Student: The target is a dinitrogenase iron-molybdenum cofactor biosynthesis protein from the Terrabacteria group.

Target sequence: MRIAIPVQNNTKDTKVSTSFGRSPYFLIFDIKENVTQYIVNTAKDAQGGAGIKASQIIIDNKADVVITPQCGNNAYEVLKEAGIEVLESKGDIVEKNIIYYQNQKLNSLTDVHAGFHGAK

Starting minibinder: DFDYKEFIARLFRDDPEARKFSERTIRYLRAKLKAAFLQNPLTEEEIREEFEKLLREAIRENRLEEPDNQ

Structure prediction before any mutation:
Amino acid sequence: MRIAIPVQNNTKDTKVSTSFGRSPYFLIFDIKENVTQYIVNTAKDAQGGAGIKASQIIIDNKADVVITPQCGNNAYEVLKEAGIEVLESKGDIVEKNIIYYQNQKLNSLTDVHAGFHGAK
Amino acid sequence: DFDYKEFIARLFRDDPEARKFSERTIRYLRAKLKAAFLQNPLTEEEIREEFEKLLREAIRENRLEEPDNQ
């Protein structure tokens, strides 16, 4: 089981990024091996379709789950087609979100009307 | 009018080489083809070309990882 999280930098004290497609990095946590990897998100500088390109990076890194504060509709469609679960993060602390996932405390992103917000 | 989602699904369903892969691999390949279309709308011929490219790459990768049959 591999968890992917968009993150701001490649250090152990990194925070969850507020952007999926344009985050600087993805953190990949392999639960079975208890190993963390940081992957440069080459999609962040794309002129268009950054979320779609980031989704392909997630697929290529064999993630089973994405934990993110938001995700565009097209990126979500690609991840869903790949059978990748997309969950809404709670706060910006990576380790807490991993614990929340393992305790089944995270909600599916589709329950929060991803990509449509009038305030905030 | 053109239903690219159904067209893509049919490509994977009807190809004998595609049927040799696991459901997980097929989902990944389908997702990558869908991503290509969402990035730039492709003609039917371009979708087929991308499908064949993805399938060739998957076949090559599978052969490199498969143990020899003794």
């Amino acid at each position: 089981m591999r968890i992917a999280i968009p993150v701001q930098n490649n250090t152990k004290d990194t925070k969850v990024s507020t952007s999926f497609g344009r985050s600087p990095y993805f953190l990949i946590f392999d639960i079975k091996e208890n190993v963390t990897q940081y992957i440069v998100n080459t999609a962040k500088d794309a002129q268009g379709g950054a979320g779609i390109k980031a989704s392909q990076i997630i697929i290529d890194n064999k993630a089973d789950v994405v934990i993110t504060p938001q995700c565009g509709n097209n990126a979500y469609e690609v991840l869903k087609e790949a059978g990748i679960e997309v969950l809404e993060s709670k706060g910006d602390i990576v380790e807490k979100n991993i614990i929340y996932y393992q305790n089944q405390k995270l909600n599916s992103l589709t329950d929060v009307h991803a990509g449509f917000h009038g305030a905030k | 009018d053109f239903d690219y989602k159904e067209f893509i699904a049919r490509l994977f369903r009807d190809d004998p080489e595609a049927r040799k892969f696991s459901e997980r691999t097929i989902r990944y390949l389908r997702a990558k083809l869908k991503a290509a279309f969402l990035q730039n709308p492709l003609t039917e011929e371009e979708i087929r070309e991308e499908f064949e490219k993805l399938l060739r790459e998957a076949i090559r990768e599978n052969r490199l990882e498969e143990p020899d049959n003794q």

All structures and binding changes here are computed, not measured in the lab.

Which way does predicted affinity move with the binder's tyrosine 28 to arginine and alanine 31 to glycine?

Tutor: Upward, so this becomes the parent. In the binder's second helix, Arg28 keeps the tyrosine's contact with target Ile59 and trades Ala82 for Lys62, despite their like charges. Ala31 rested against target Glu81 and Ala82, whereas Gly31 only grazes that surface. Binder Lys32 also gains Ile59. The helix may sit more snugly, but neither replacement can be credited alone.

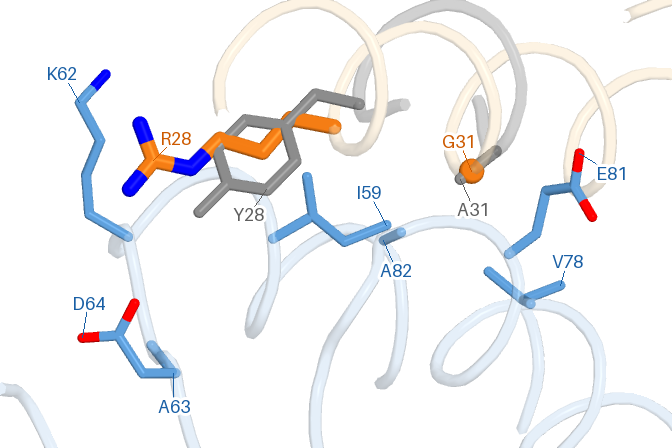
Tyrosine 28 to arginine and alanine 31 to glycine near target Ile59, Lys62 and Ala82, with old side chains gray, new ones orange and target residues blue. In every panel, a dashed line is a polar contact in that particular model; the text counts only contacts that most of the models share.

Student: Is arginine 24 to lysine a stronger or weaker candidate?

Tutor: Stronger, the predictions suggest, and it is the new parent. Both positive side chains form a salt bridge with Asp64 in a target loop, so the contacts don't explain the gain.

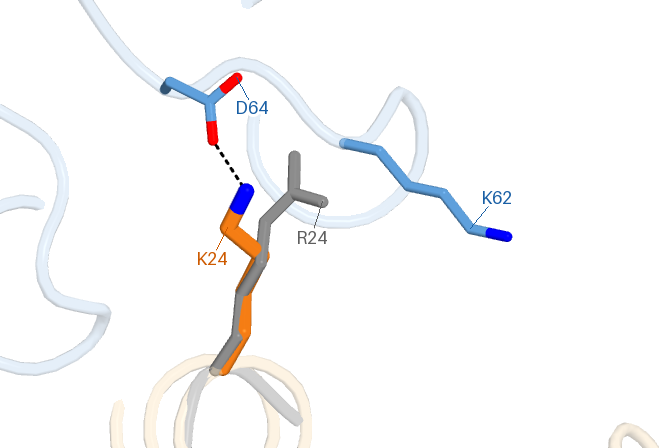
Arginine 24 to lysine beside target Lys62 and Asp64.

Student: Should lysine 32 to glutamate with glutamate 65 to serine go into affinity maturation?

Tutor: No, predicted binding falls sharply. Lys32 paired with target Asp60; Glu32 puts a like charge there, though it hydrogen-bonds to Gln56. In the binder's third helix, Ser65 loses the salt bridge to target Lys62. Either broken pair could be responsible.

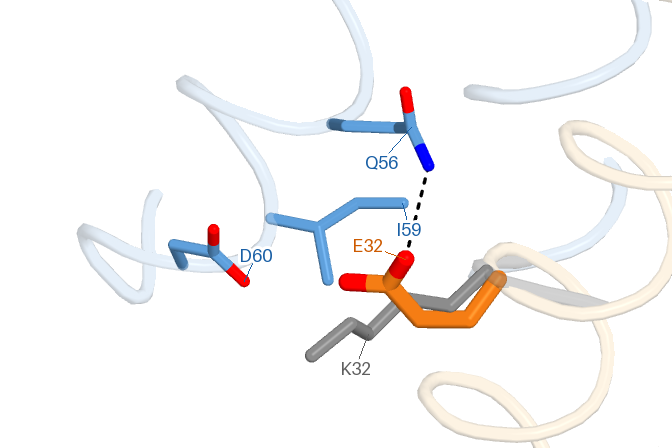
Lysine 32 to glutamate near target Gln56, Ile59 and Asp60.

Student: Where does alanine 35 to valine take the affinity?

Tutor: Downward, in the model. Ala35 nestles against target Gln56 and Val78. Valine keeps both and adds Ile52, which binder Leu38 now also touches and Gln39 loses. The branched side chain probably crowds a tight spot.

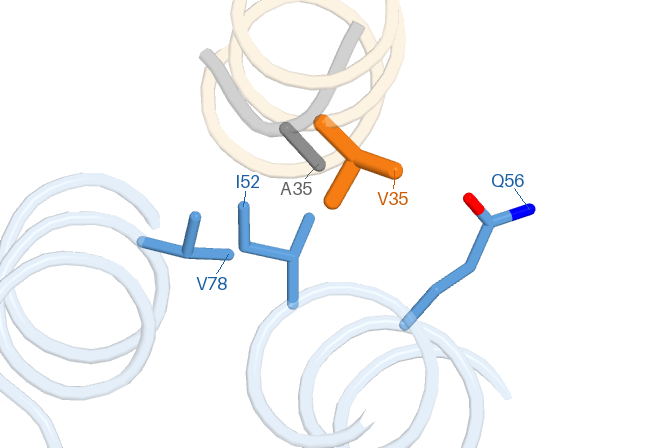
Alanine 35 to valine among target Ile52, Gln56 and Val78.

Student: Would arginine 30 to glutamate with glutamate 65 to histidine be stronger or weaker?

Tutor: Far weaker, by prediction, with no reliable placement on the target. The parent's salt bridges from Arg30 to target Glu81 and from Glu65 to target Lys62 are both given up. Glu30 might also repel Glu81.

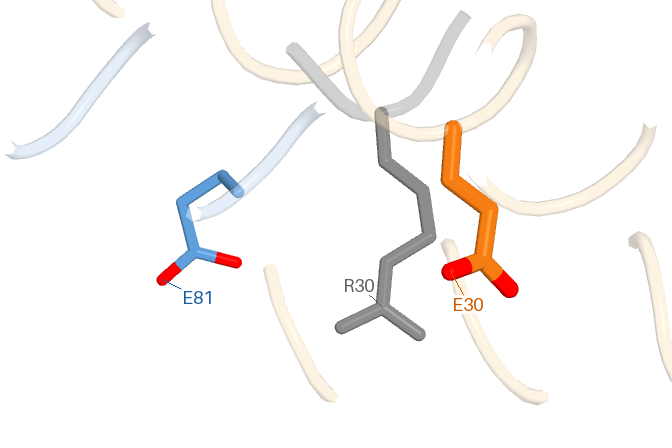
Arginine 30 to glutamate beside target Glu81.

Student: Does alanine 35 to glutamate belong in the maturation round?

Tutor: No, it is expected to undermine binding severely, and no convincing complex emerges. Glutamate would push bulk and charge into alanine's place against target Gln56 and Val78. Together with valine, this suggests there is little spare room.

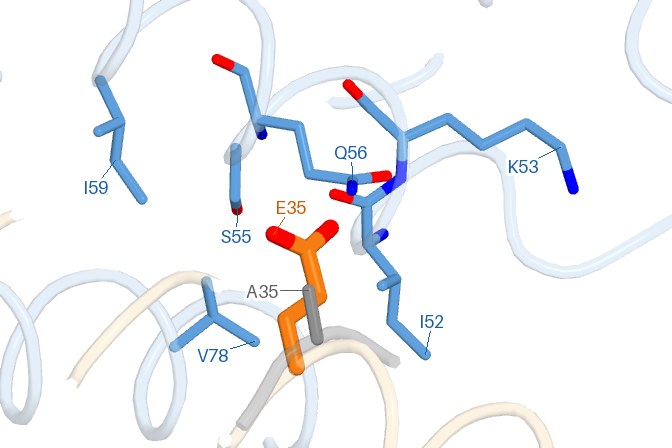
Alanine 35 to glutamate, laid onto the parent's pose near target Ile52, Gln56 and Val78.

Student: Which way does affinity go with glycine 31 to tryptophan and glutamate 65 to valine?

Tutor: Steeply downward in the prediction, and the binding position becomes uncertain. Gly31 skims target Ile59, Val78, Glu81 and Ala82, where a large ring may not fit. Valine also cannot pair with target Lys62, so the causes are entangled.

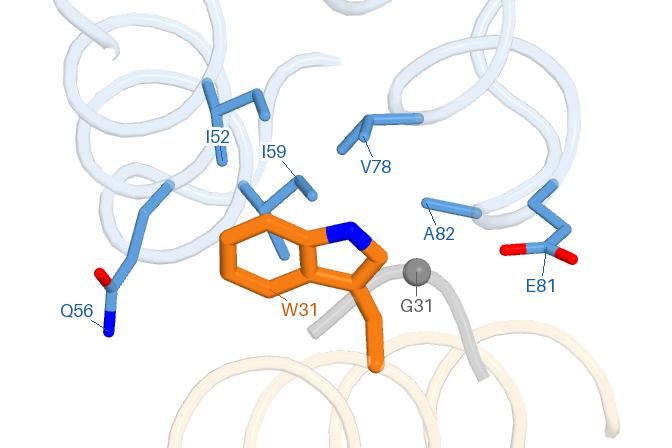
Glycine 31 to tryptophan near target Ile59, Val78, Glu81 and Ala82.

Student: Is lysine 32 to isoleucine with glutamine 39 to asparagine a stronger or weaker candidate?

Tutor: Much weaker, as modelled. Ile32 still touches target Ile59 but cannot pair with Asp60. The shorter Asn39 swaps contact with target Ile52 for a hydrogen bond to Lys53. Binder Glu65 loses its bridge too, and a new one from binder Lys34 to target Glu77 apparently cannot compensate.

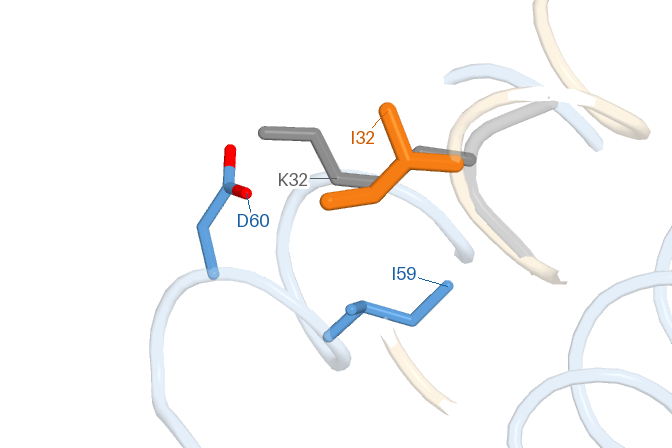
Lysine 32 to isoleucine beside target Ile59 and Asp60.

Student: Should arginine 27 to lysine go forward?

Tutor: It is optional, since predicted binding is about the same, and the parent keeps arginine. Both lie against target Ala82, a contact that either long side chain seems able to supply.

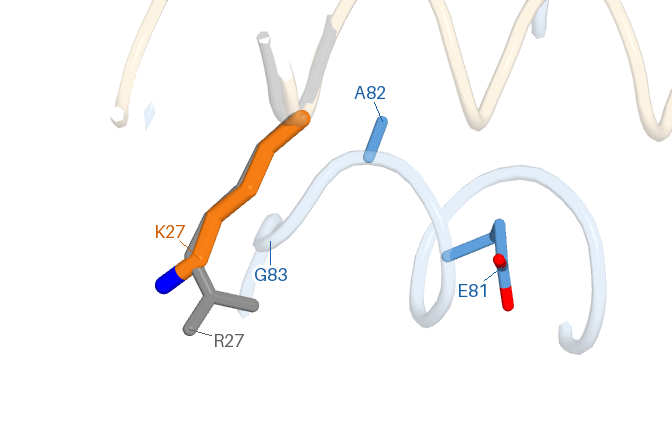
Arginine 27 to lysine near target Glu81, Ala82 and Gly83.

Student: How does affinity move with lysine 32 to tyrosine and glutamine 39 to arginine?

Tutor: The model moves it downward. Tyr32 retains target Ile59 but exchanges the Asp60 salt bridge for a hydrogen bond. Arg39 retains target Ile52 and hydrogen-bonds to Gln56, yet brings positive charge close to Lys53. Poorer charge matching at either site could explain it.

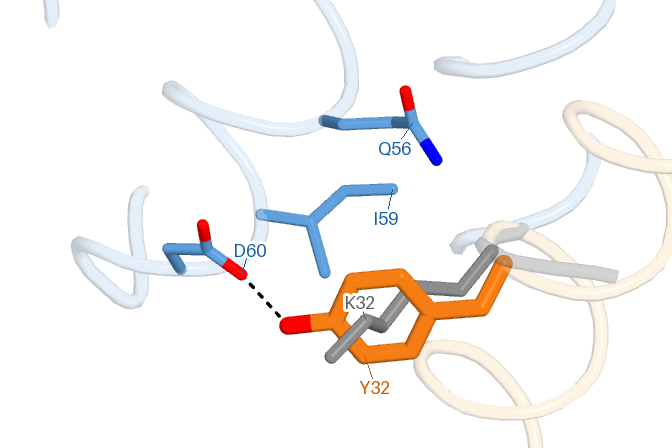
Lysine 32 to tyrosine near target Gln56, Ile59 and Asp60.

Student: Would arginine 30 to glutamine with leucine 38 to methionine bind more strongly or more weakly?

Tutor: Far more weakly, the computation suggests. Gln30 still touches target Glu81, but without a salt bridge. Met38 keeps leucine's contact with target Asn74 and adds Ile52, while binder Lys34 slips off Val78. The lost charge pair is a plausible cause, though methionine may contribute.

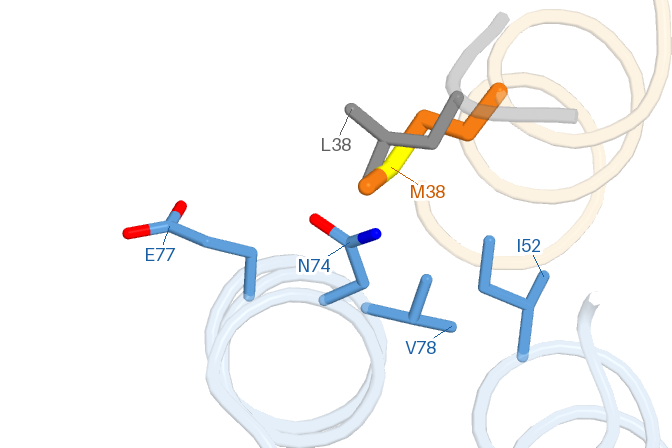
Leucine 38 to methionine near target Ile52, Asn74 and Val78.

Student: Is glutamine 39 to tyrosine worth taking into maturation?

Tutor: No, it is predicted to weaken binding. Gln39 lies against target Ile52, and the ring spreads over Gly49 and Lys53 as well. The wider contact doesn't explain the loss; perhaps a flexible polar side chain fits this edge better.

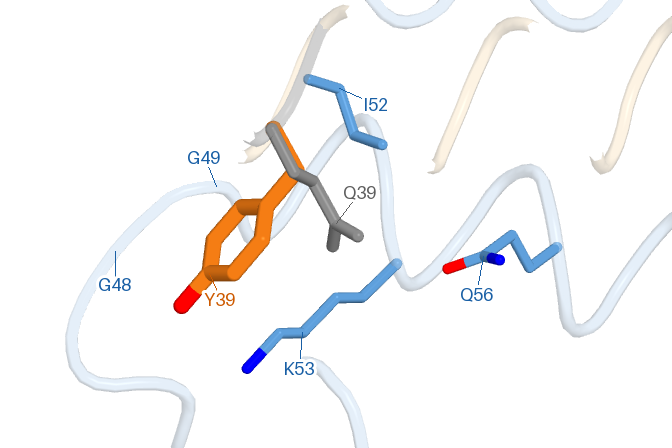
Glutamine 39 to tyrosine near target Gly49, Ile52 and Lys53.

Student: Where does affinity go with arginine 28 to lysine, arginine 30 to asparagine, glycine 31 to glutamine and leucine 38 to valine?

Tutor: Far downward, by prediction, with no dependable docking. The replacements alter residues facing target Ile59, Lys62 and Asn74, remove the bridge to Glu81 and add bulk at binder position 31. Their effects cannot be separated.

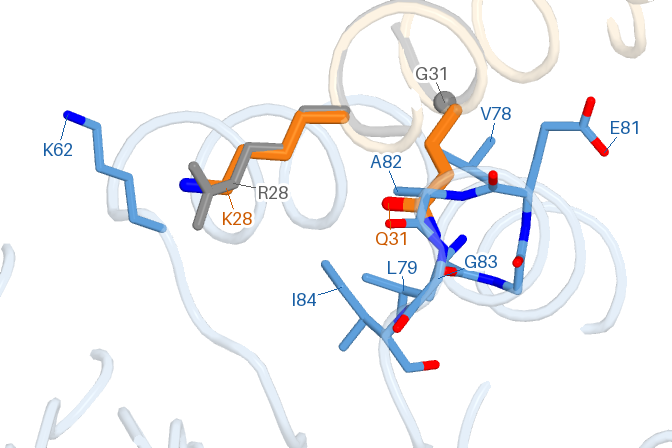
Arginine 28 to lysine and glycine 31 to glutamine, laid onto the parent's pose near target Lys62, Val78, Glu81 and Ala82.

Student: Do lysine 5 to tyrosine, threonine 25 to asparagine, lysine 34 to leucine and proline 41 to serine make a stronger or weaker candidate?

Tutor: Stronger, in the model, and it becomes the parent. Leu34 keeps lysine's contacts with target Val78 and Glu81 and adds Glu77. From the binder's first helix, Tyr5 reaches Glu81, where Lys5 had no lasting contact. Positions 25 and 41 make no stable target contact before or after. Better nonpolar packing may be the reason, but no replacement is isolated.

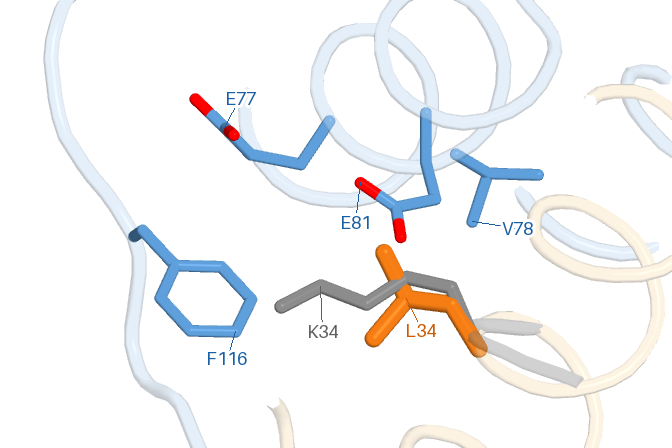
Lysine 34 to leucine beside target Glu77, Val78 and Glu81.

Student: Should arginine 27 to glycine, phenylalanine 37 to alanine, glutamine 39 to leucine and glutamate 65 to valine go into maturation?

Tutor: No, expected binding drops. Gly27 gives up most of arginine's contact with target Ala82 and Gly83. Leu39 still touches target Ile52 and Lys53 but cannot hydrogen-bond to Gly49's backbone as this parent's glutamine does. Val65 loses the bridge to target Lys62, and binder Tyr5 shifts from Glu81 to Glu77. Neither residue at 37 steadily touches the target. Any of these changes could contribute.

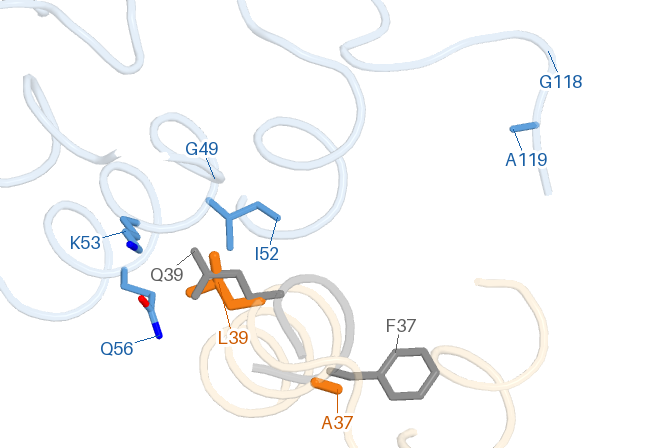
Glutamine 39 to leucine and phenylalanine 37 to alanine, with target Gly49, Ile52 and Lys53.

Student: Which way does affinity move with glycine 31 to tyrosine, phenylalanine 37 to tyrosine, glutamine 39 to histidine and glutamate 65 to glycine?

Tutor: Sharply downward, the prediction says, without a trustworthy complex. Tyr31 may collide with the target around Val78 and Ala82, but the parent's links to target Gly49 and Lys62 are at stake too.

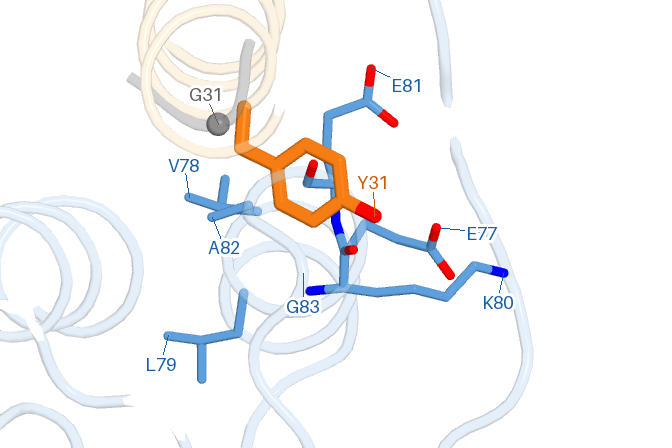
Glycine 31 to tyrosine, laid onto the parent's pose near target Val78, Glu81 and Ala82.

Student: Which design is best overall?

Tutor: The current parent, which has a confidently modelled interface and is predicted to bind far better than the start. It carries Tyr5, Lys24, Asn25, Arg28, Gly31, Leu34 and Ser41.

Final sequence: DFDYYEFIARLFRDDPEARKFSEKNIRRLRGKLLAAFLQNSLTEEEIREEFEKLLREAIRENRLEEPDNQ

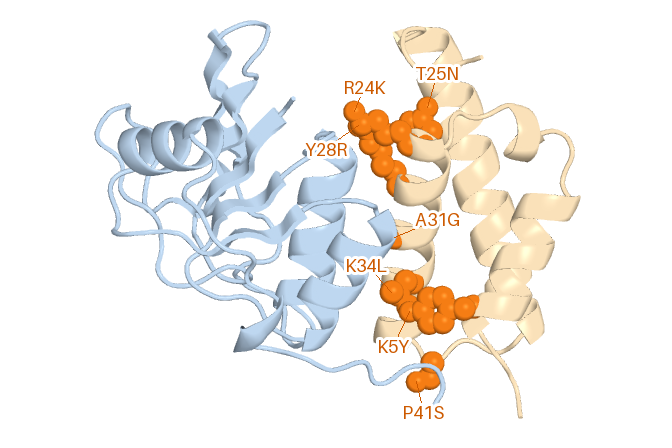
The final complex, with target pale blue, binder pale orange and side chains that differ from the start as orange spheres.

Student: What does this target want from a binder?

Tutor: The predictions favor a helix that is small-sided in the middle and charge-matched around it. Binder Gly31 and Ala35 lie close to target Val78. Leu34 covers target Glu77, Val78 and Glu81, with Tyr5 alongside, and Leu38 meets Asn74. Arg28 rests on target Ile59 and Lys62, arginine or lysine at 27 suits Ala82, and Gln39 offers a hydrogen bond to Gly49's backbone.

Binder Lys24, Arg30 and Lys32 pair with target Asp64, Glu81 and Asp60 respectively, and binder Glu65 with target Lys62. The predictions discourage breaking the pairs at 30, 32 and 65 or enlarging 31, though those replacements always come with others. The clearest things to avoid, each seen alone, are valine or glutamate at 35 and tyrosine at 39.